# Designing a minibinder against a DUF6314 protein

The target was a DUF6314 domain-containing protein from Rhodobacterales.

Target sequence: MPCLDMFAGAWGVERNIEDAKTGQTTRFDGTALFTPDGKGLIYDEEGQMHLPGQPPMHASRRYLWRKVKGGIDVLFDDGRPFHHIGGGTEPQADHICTPDLYQVSYDFGHWPDWRATWRVSGPRKDYVMHSHYRPVAQVLHGTLASEQGLGHSSQSNSKRQNSHNAGGAKNGLYPD

Starting binder: MEDKIEIVEDLLKKAADNPDELDEEDAEEIIKSFEGLADFFTAEMIKILIELARKSGKNLEVKDDFGNKITIYPEKR

In silico complex, binder last:
């Protein structure tokens, strides 16, 4: 398993969400950015969600990654525990949000490419989310390459898309 | 918990079926109800939110209890 510092920087993210209850596949493409916060790394993800037959939507989410003995603790952005990434090449974890069960498998065997697979089950949920992370060859100045192509810094842009929506939350999006 | 989800589903169904009956207070109630739900952005719920955005002409920003945020922009004509 990579140590926490090895995640720092920008990652391209491609995600497929396969929903067994509806038979639909949702896609996401975007960027995950890990930045230091004095206690570990802040994971900021943003990008576009694509549902069949619908216009794309902007989606974002934030987690806190903390180095601990034996691995990495992942927290929601308000500090509540989410899950723990243990040692090994393919660590697994669970999170219970009754009545739903969230199970994750990581695959670090092809580092610096890595994957996370979430399986989610419950009375109203039955889906699998596959996420593939790849290093971004450019964009380490706090601006994603696609955003730099638009000509504006995104550092104050925890509200960039949100200012169009009467409020910008900096909290992450969990589309699974 | 099941009652809360069922209430949200009923509100969203009414909004999708009768969008002209939706006022701004109803839209705020729907958005606030999502803040109390964890990971409830299913494809079906997102489609209803997209329809709300289209018919209201307003951007919708919805955040759930896990901190997930979706921003939906109404399509131009």
């Amino acid at each position: 398993m990579p140590c926490l510092d090895m995640f720092a920087g920008a990652w391209g993210v491609e995600r497929n969400i396969e929903d067994a209850k509806t038979g639909q596949t949702t896609r996401f493409d975007g960027t995950a950015l890990f930045t230091p916060d004095g206690k570990g790394l802040i994971y900021d993800e943003e990008g576009q969600m694509h549902l069949p037959g619908q216009p794309p939507m902007h989606a974002s989410r934030r987690y806190l990654w903390r180095k601990v003995k034996g691995g990495i603790d992942v927290l929601f952005d308000d500090g509540r525990p989410f899950h723990h990434i243990g040692g090994g090449t393919e660590p697994q974890a669970d999170h219970i949000c009754t009545p739903d069960l969230y199970q994750v498998s990581y695959d670090f065997g092809h580092w610096p490419d890595w994957r996370a697979t979430w399986r989610v089950s419950g009375p109203r949920k039955d889906y699998v989310m596959h996420s593939h992370y790849r290093p971004v060859a450019q964009v380490l100045h706090g601006t994603l390459a696609s955003e730099q192509g638009l000509g504006h810094s995104s550092q104050s842009n925890s509200k960039r898309q949100n200012s169009h929506n009467a409020g910008g939350a900096k909290n992450g999006l969990y589309p699974d | 918990m099941e009652d809360k989800i069922e209430i949200v589903e009923d509100l969203l169904k009414k909004a999708a079926d009768n969008p002209d009956e939706l006022d701004e207070e109803d839209a705020e109630e729907i958005i606030k109800s999502f803040e109390g739900l964890a990971d409830f952005f299913t494809a079906e719920m997102i489609k209803i939110l997209i329809e709300l955005a289209r018919k209201s002409g307003k951007n919708l920003e919805v955040k759930d209890d896990f901190g997930n945020k979706i921003t939906i922009y109404p399509e131009k004509r």

All structures and outcomes here were computed, and none was measured by experiment.

## 1. A43P

The mutation A43P gave a predicted weaker binder than the starting design. The binder's A43, in helix 3, had rested against target L51, and with proline there the complex could not be modelled reliably. Proline lacks a backbone amide hydrogen and restricts the chain, so it may have distorted this part of the helix.

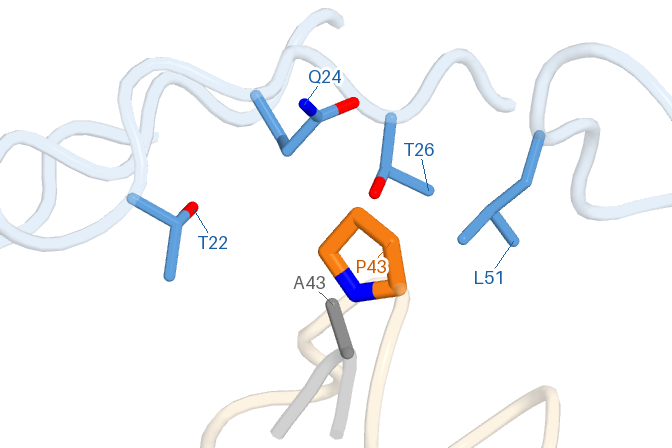
A43P, with the old side chain gray, the new one orange, and target T22, Q24, T26 and L51 blue. Throughout, dashed lines are the polar contacts of just the one model drawn; the discussion ignores those that don't recur across predictions.

## 2. A43Q, L60A, K63R, K69Y

With A43Q, L60A, K63R and K69Y swapped in, predicted binding ended up weaker. Binder A43 had touched target L51, and binder K69 had shared a backbone hydrogen bond with target S60, while the other two positions had no stable contact. The variant had no dependable placement, and no single mutation could be blamed.

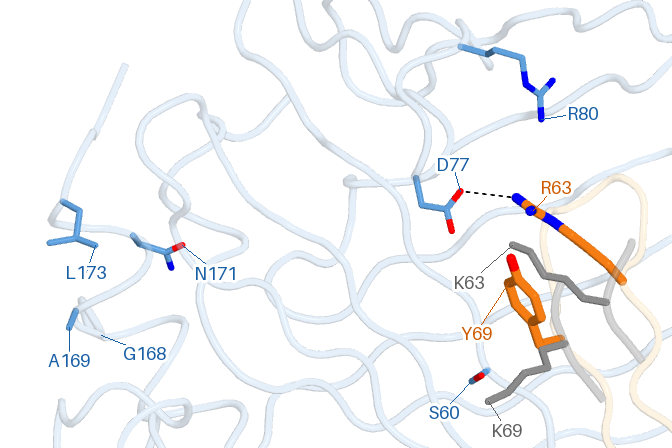
K69Y and K63R, shown with target residues including S60, D77 and R80.

## 3. E9I

For the E9I variant, we expected weaker binding than for the current lead, still the starting design. E9, in binder helix 1, had formed a salt bridge with target R124, which uncharged isoleucine could not keep. The binder shifted, its E6 pairing with target R124 and its K47 reaching target L51, but these contacts apparently did not compensate.

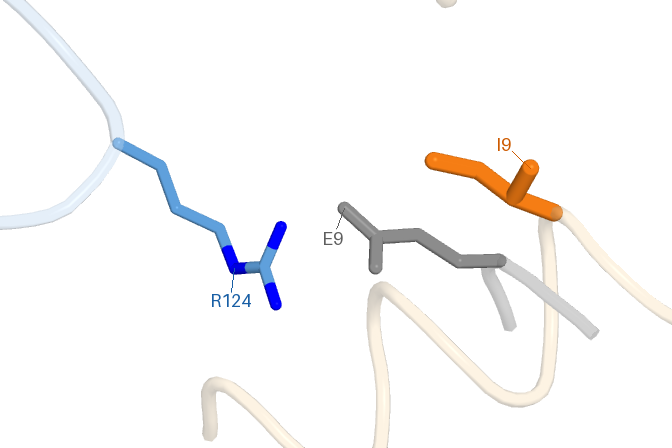
E9I, shown with target R124.

## 4. F66M, K69N, I70V, E75D

Together, F66M, K69N, I70V and E75D made a worse binder by prediction. The binder's loop residue F66 had nestled among target F76, H95, C97 and Y102; in a shifted complex, methionine met Y102, W118 and M129. Binder N69 and V70 kept their predecessors' contacts, while D75 lost target P55. Removing a ring from aromatic surroundings was a plausible cost, though not isolated here.

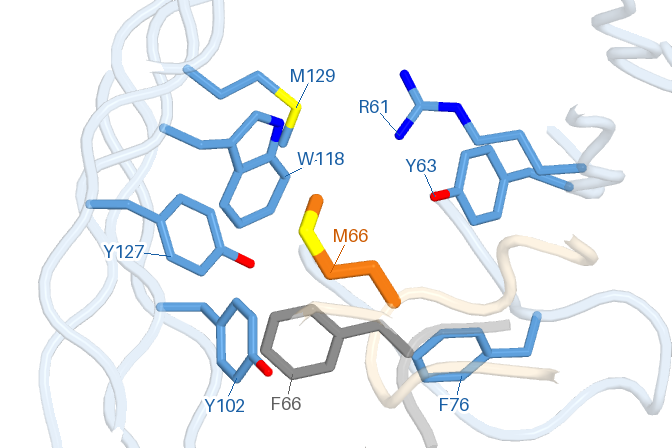
F66M, with the old binder laid onto the new pose, among target residues including F76, Y102, W118 and M129.

## 5. E2K, I46L, F66W, I70F

Swapping in E2K, I46L, F66W and I70F strengthened predicted binding, and this variant became the current lead. Binder W66 kept the phenylalanine's partners and added target F82, while F70, in strand 2, added target A59 to M49 and M57. Binder L46 still touched target L51 and M57, and K2 gave up the salt bridge to target R124. The binder also shifted. The larger rings may have filled the surface better, but this step alone could not assign credit.

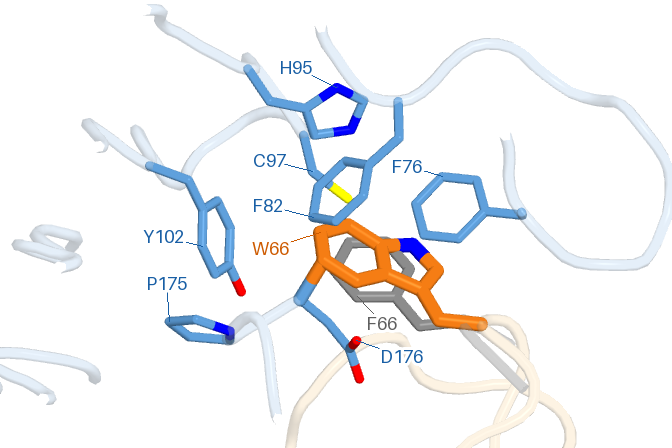
F66W, shown with target residues including F76, F82, H95, C97 and Y102.

## 6. D39S

For D39S, binding was expected to fall below the current lead's. The binder's loop residue D39 had hydrogen-bonded to target Y102 and Y127 and made a backbone hydrogen bond with K125. Serine merely rested against Y102, and neighbouring binder A38 lost its own bond to K125. Short and neutral, serine probably could not sustain the network built around the carboxylate.

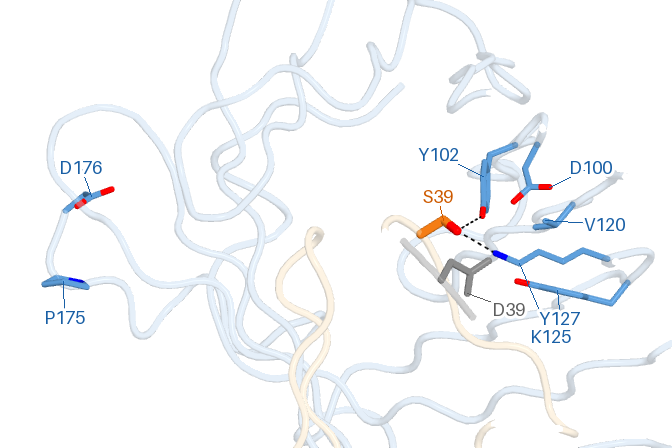
D39S, shown with target residues including Y102, K125 and Y127.

## 7. I5N, E6K, F40Y, Y73M

The set I5N, E6K, F40Y and Y73M was predicted to bind far worse. Binder I5 and F40 had lain against target R124, with E6 grazing it; F40 also touched target K125, and Y73 touched target H58. No reliable complex emerged. Disturbing several neighbours of R124, one by charge reversal, may have been responsible.

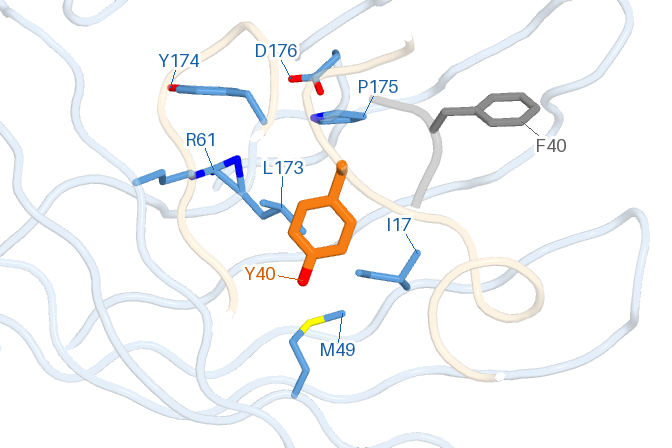
F40Y, with the variant laid onto the earlier design's pose, near target residues including I17, M49 and R61.

## 8. T71Q

With T71Q swapped in, the binder ended up weaker in the prediction. This strand 2 position kept its backbone hydrogen bond with target H58, and glutamine now leaned on that histidine, while binder Y73 lost contact with it. The trade may have been poor, or beta-branched threonine may have supported the strand better.

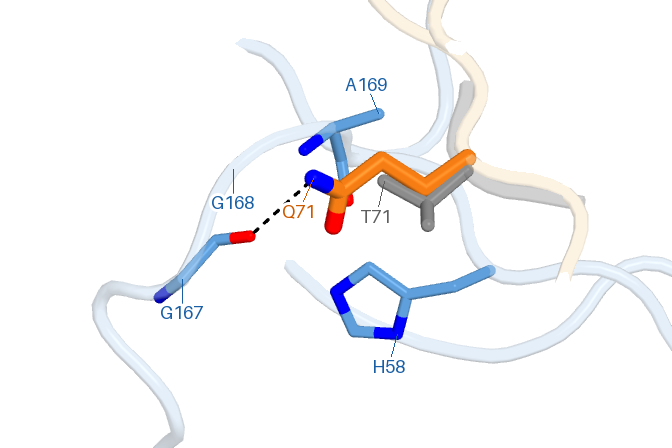
T71Q, shown with target H58, G167, G168 and A169.

## 9. W66F

For the reversion W66F, we expected far weaker binding than the current lead's. Phenylalanine retained target F76, C97 and Y102 but lost F82 and H95, and the binder shifted. A new salt bridge from binder K63 to target D77 did not rescue it. This isolated one mutation from step 5 and suggested that tryptophan's broader ring was important for spanning the aromatic patch.

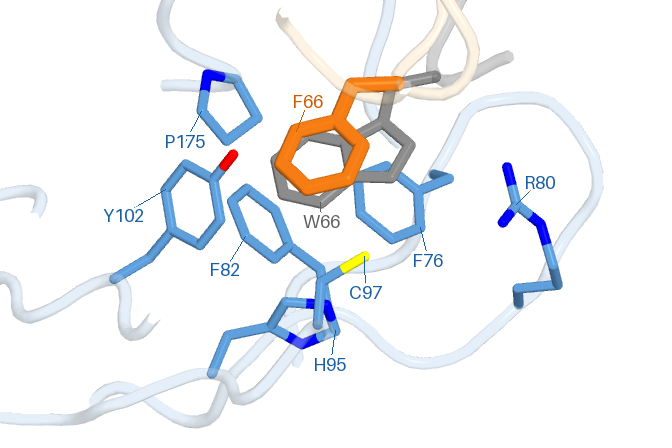
W66F, shown with target residues including F76, F82, H95 and Y102.

## 10. I50S

I50S gave a predicted better binder and was carried forward. In binder helix 3, isoleucine had lain across target Q54, P55 and M57. Serine touched only Q54 but hydrogen-bonded to it, and binder F70 also lost contact with M57. A small hydroxyl-bearing residue apparently suited the glutamine's amide well enough to outweigh the lost hydrophobic contact.

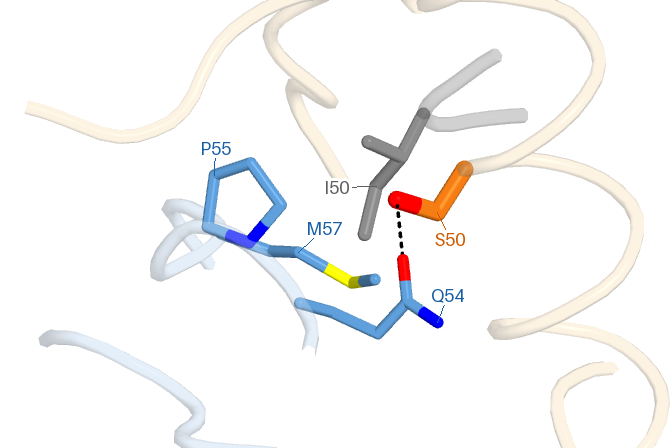
I50S, shown with target Q54, P55 and M57.

## 11. I5E

Swapping in I5E left predicted binding weaker. In binder helix 1, glutamate kept isoleucine's contact with target R124 and added a salt bridge, while binder N68 gained contact with target R61. These gains did not explain the result: an extra charge pair was no guarantee of improvement.

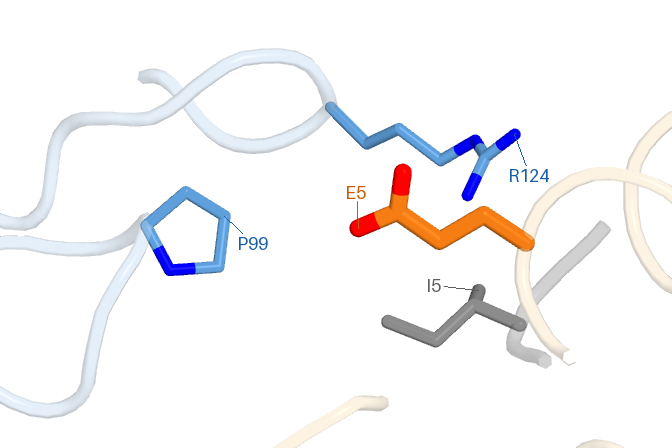
I5E, shown with target P99 and R124.

## 12. S50H, R54L, G67D, K76I

For the variant with S50H, R54L, G67D and K76I, expected binding was far below the current lead's. Binder S50, K76 and, marginally, R54 had all touched target Q54, and G67 had brushed target S60 and R61. The variant could not be placed with confidence. Crowding at the formerly small positions 50 and 67 was one possible cause.

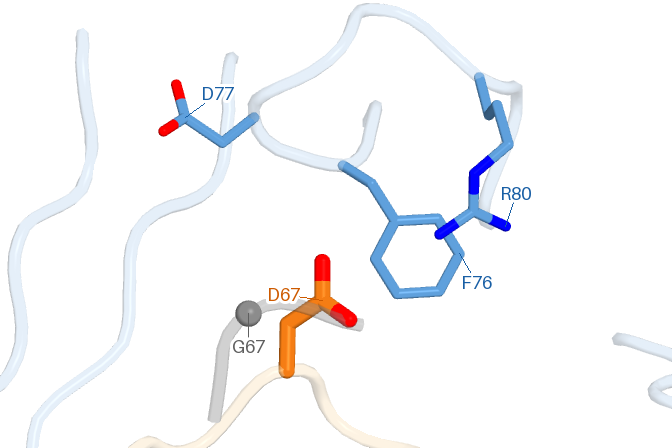
G67D, shown with target F76, D77 and R80.

## 13. E9L, E44K, D65H, F70R

Combining E9L, E44K, D65H and F70R produced a far worse predicted binder. It sat differently on the target, without the salt bridges from binder E9 to target R124 and from binder D65 to target R80. Position 44 lost target T22, and position 70 left target M49 and A59 for L173. Every mutation made the binder more positive, which probably suited this arginine-bearing surface poorly.

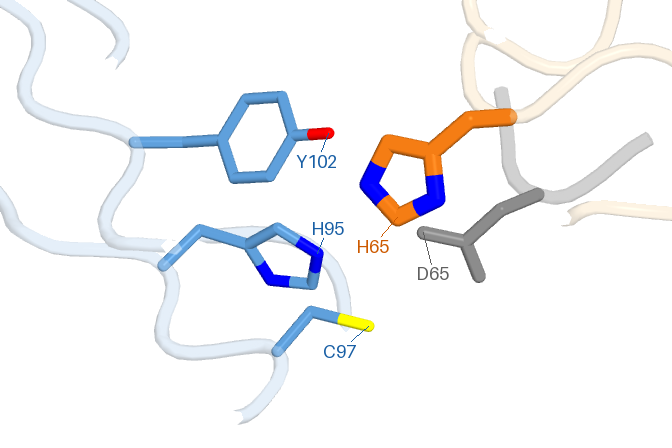
D65H, with the old binder laid onto the new pose, beside target H95, C97 and Y102.

## 14. K76A

With K76A swapped in, modelled binding ended up stronger, and the variant became the current lead. The binder's loop lysine had lain against target Q54 and P55, whereas alanine only grazed P55. The contacts offered no clear explanation, although confining a long, flexible lysine may have cost more than it returned.

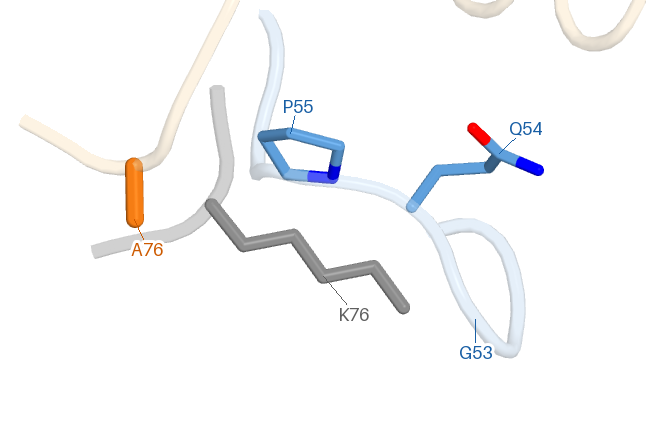
K76A, shown with target G53, Q54 and P55.

## 15. A43Q

For A43Q alone, we expected far weaker binding than the current lead's. Binder A43 by now rested against target D19, and glutamine left no trustworthy model of the complex. Together with steps 1 and 2, this suggested that the position needed a small, helix-friendly residue where helix 3 approached the target.

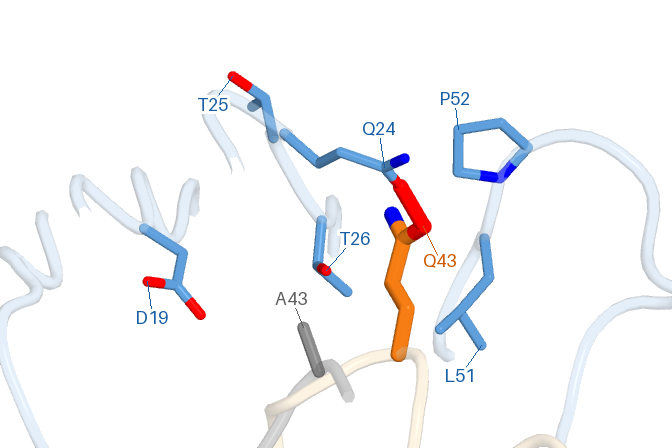
A43Q, shown with target residues including D19, Q24, T26 and L51.

## 16. T42N

T42N was predicted to make a far worse binder. The binder's loop threonine had pressed against target K125, while asparagine only skimmed R124. Losing threonine's methyl group may have loosened that fit. However, binder E6 gained a salt bridge to target R124 and F41 reached target I17 and Y127, so the contacts did not explain the size of the drop.

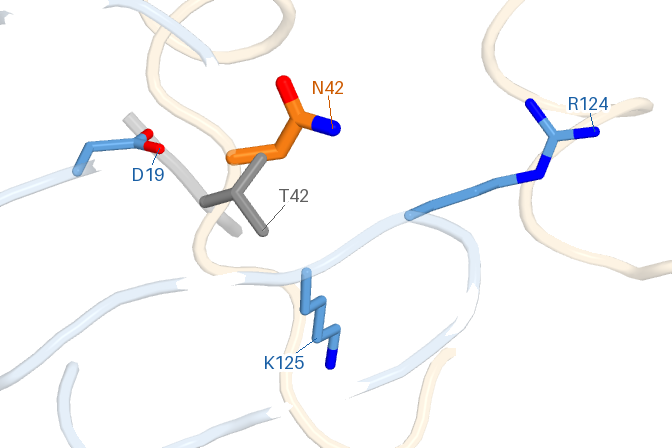
T42N, shown with target D19, R124 and K125.

## 17. A38D

Swapping in A38D weakened computed binding. The binder's loop residue A38 had made a backbone hydrogen bond with target K125, whereas aspartate lay against target C97. Trading that bond for a charge beside a largely nonpolar side chain was probably unfavorable.

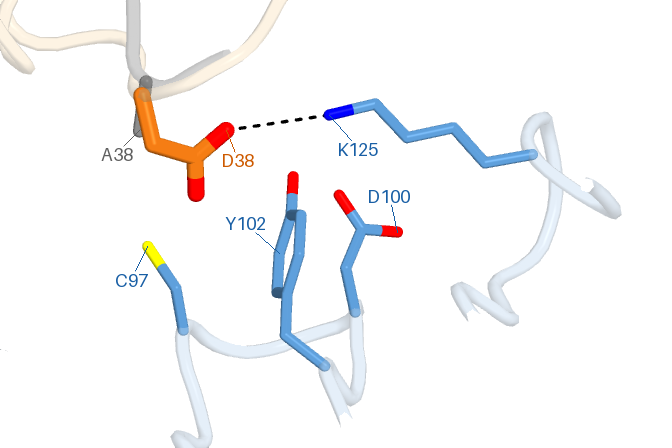
A38D, shown with target C97, D100, Y102 and K125.

## The final design and the target's preferences

The best design came from step 14. It carried E2K, I46L, I50S, F66W, I70F and K76A, and was predicted to bind far better than the start, with a confidently modelled interface.

Final binder: MKDKIEIVEDLLKKAADNPDELDEEDAEEIIKSFEGLADFFTAEMLKILSELARKSGKNLEVKDDWGNKFTIYPEAR

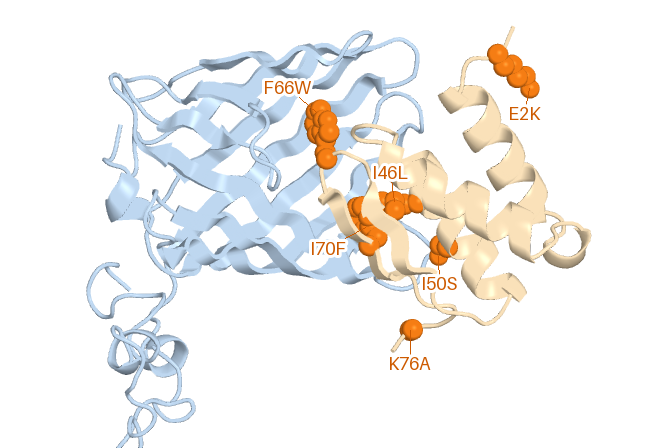
The whole final complex, with the target pale blue, the binder pale orange, and side chains that differ from the start as orange spheres.

The predictions favored tryptophan at binder position 66, spanning target F76, F82, H95, C97 and Y102, and aspartate at 39, bonding to target Y102, Y127 and K125. They also favored keeping binder A38 and T42 beside target K125, I5 near target R124, and E9 in helix 1. Small side chains did best at three binder positions: alanine at 43 and 76, and a hydrogen-bonding serine at 50.

Binder K69 and T71 paired their backbones with target S60 and H58, with threonine preferred over glutamine at 71. Hydrophobic binder residues L46, F70 and I72 covered target M49, L51, M57 and A59, and binder D65 paired with target R80, although none of these four was tested alone.

The predictions argued against proline or glutamine at binder position 43, a smaller side chain at 66, serine at 39, asparagine at 42, new acidic residues at 5 or 38, and isoleucine in place of the glutamate at 9.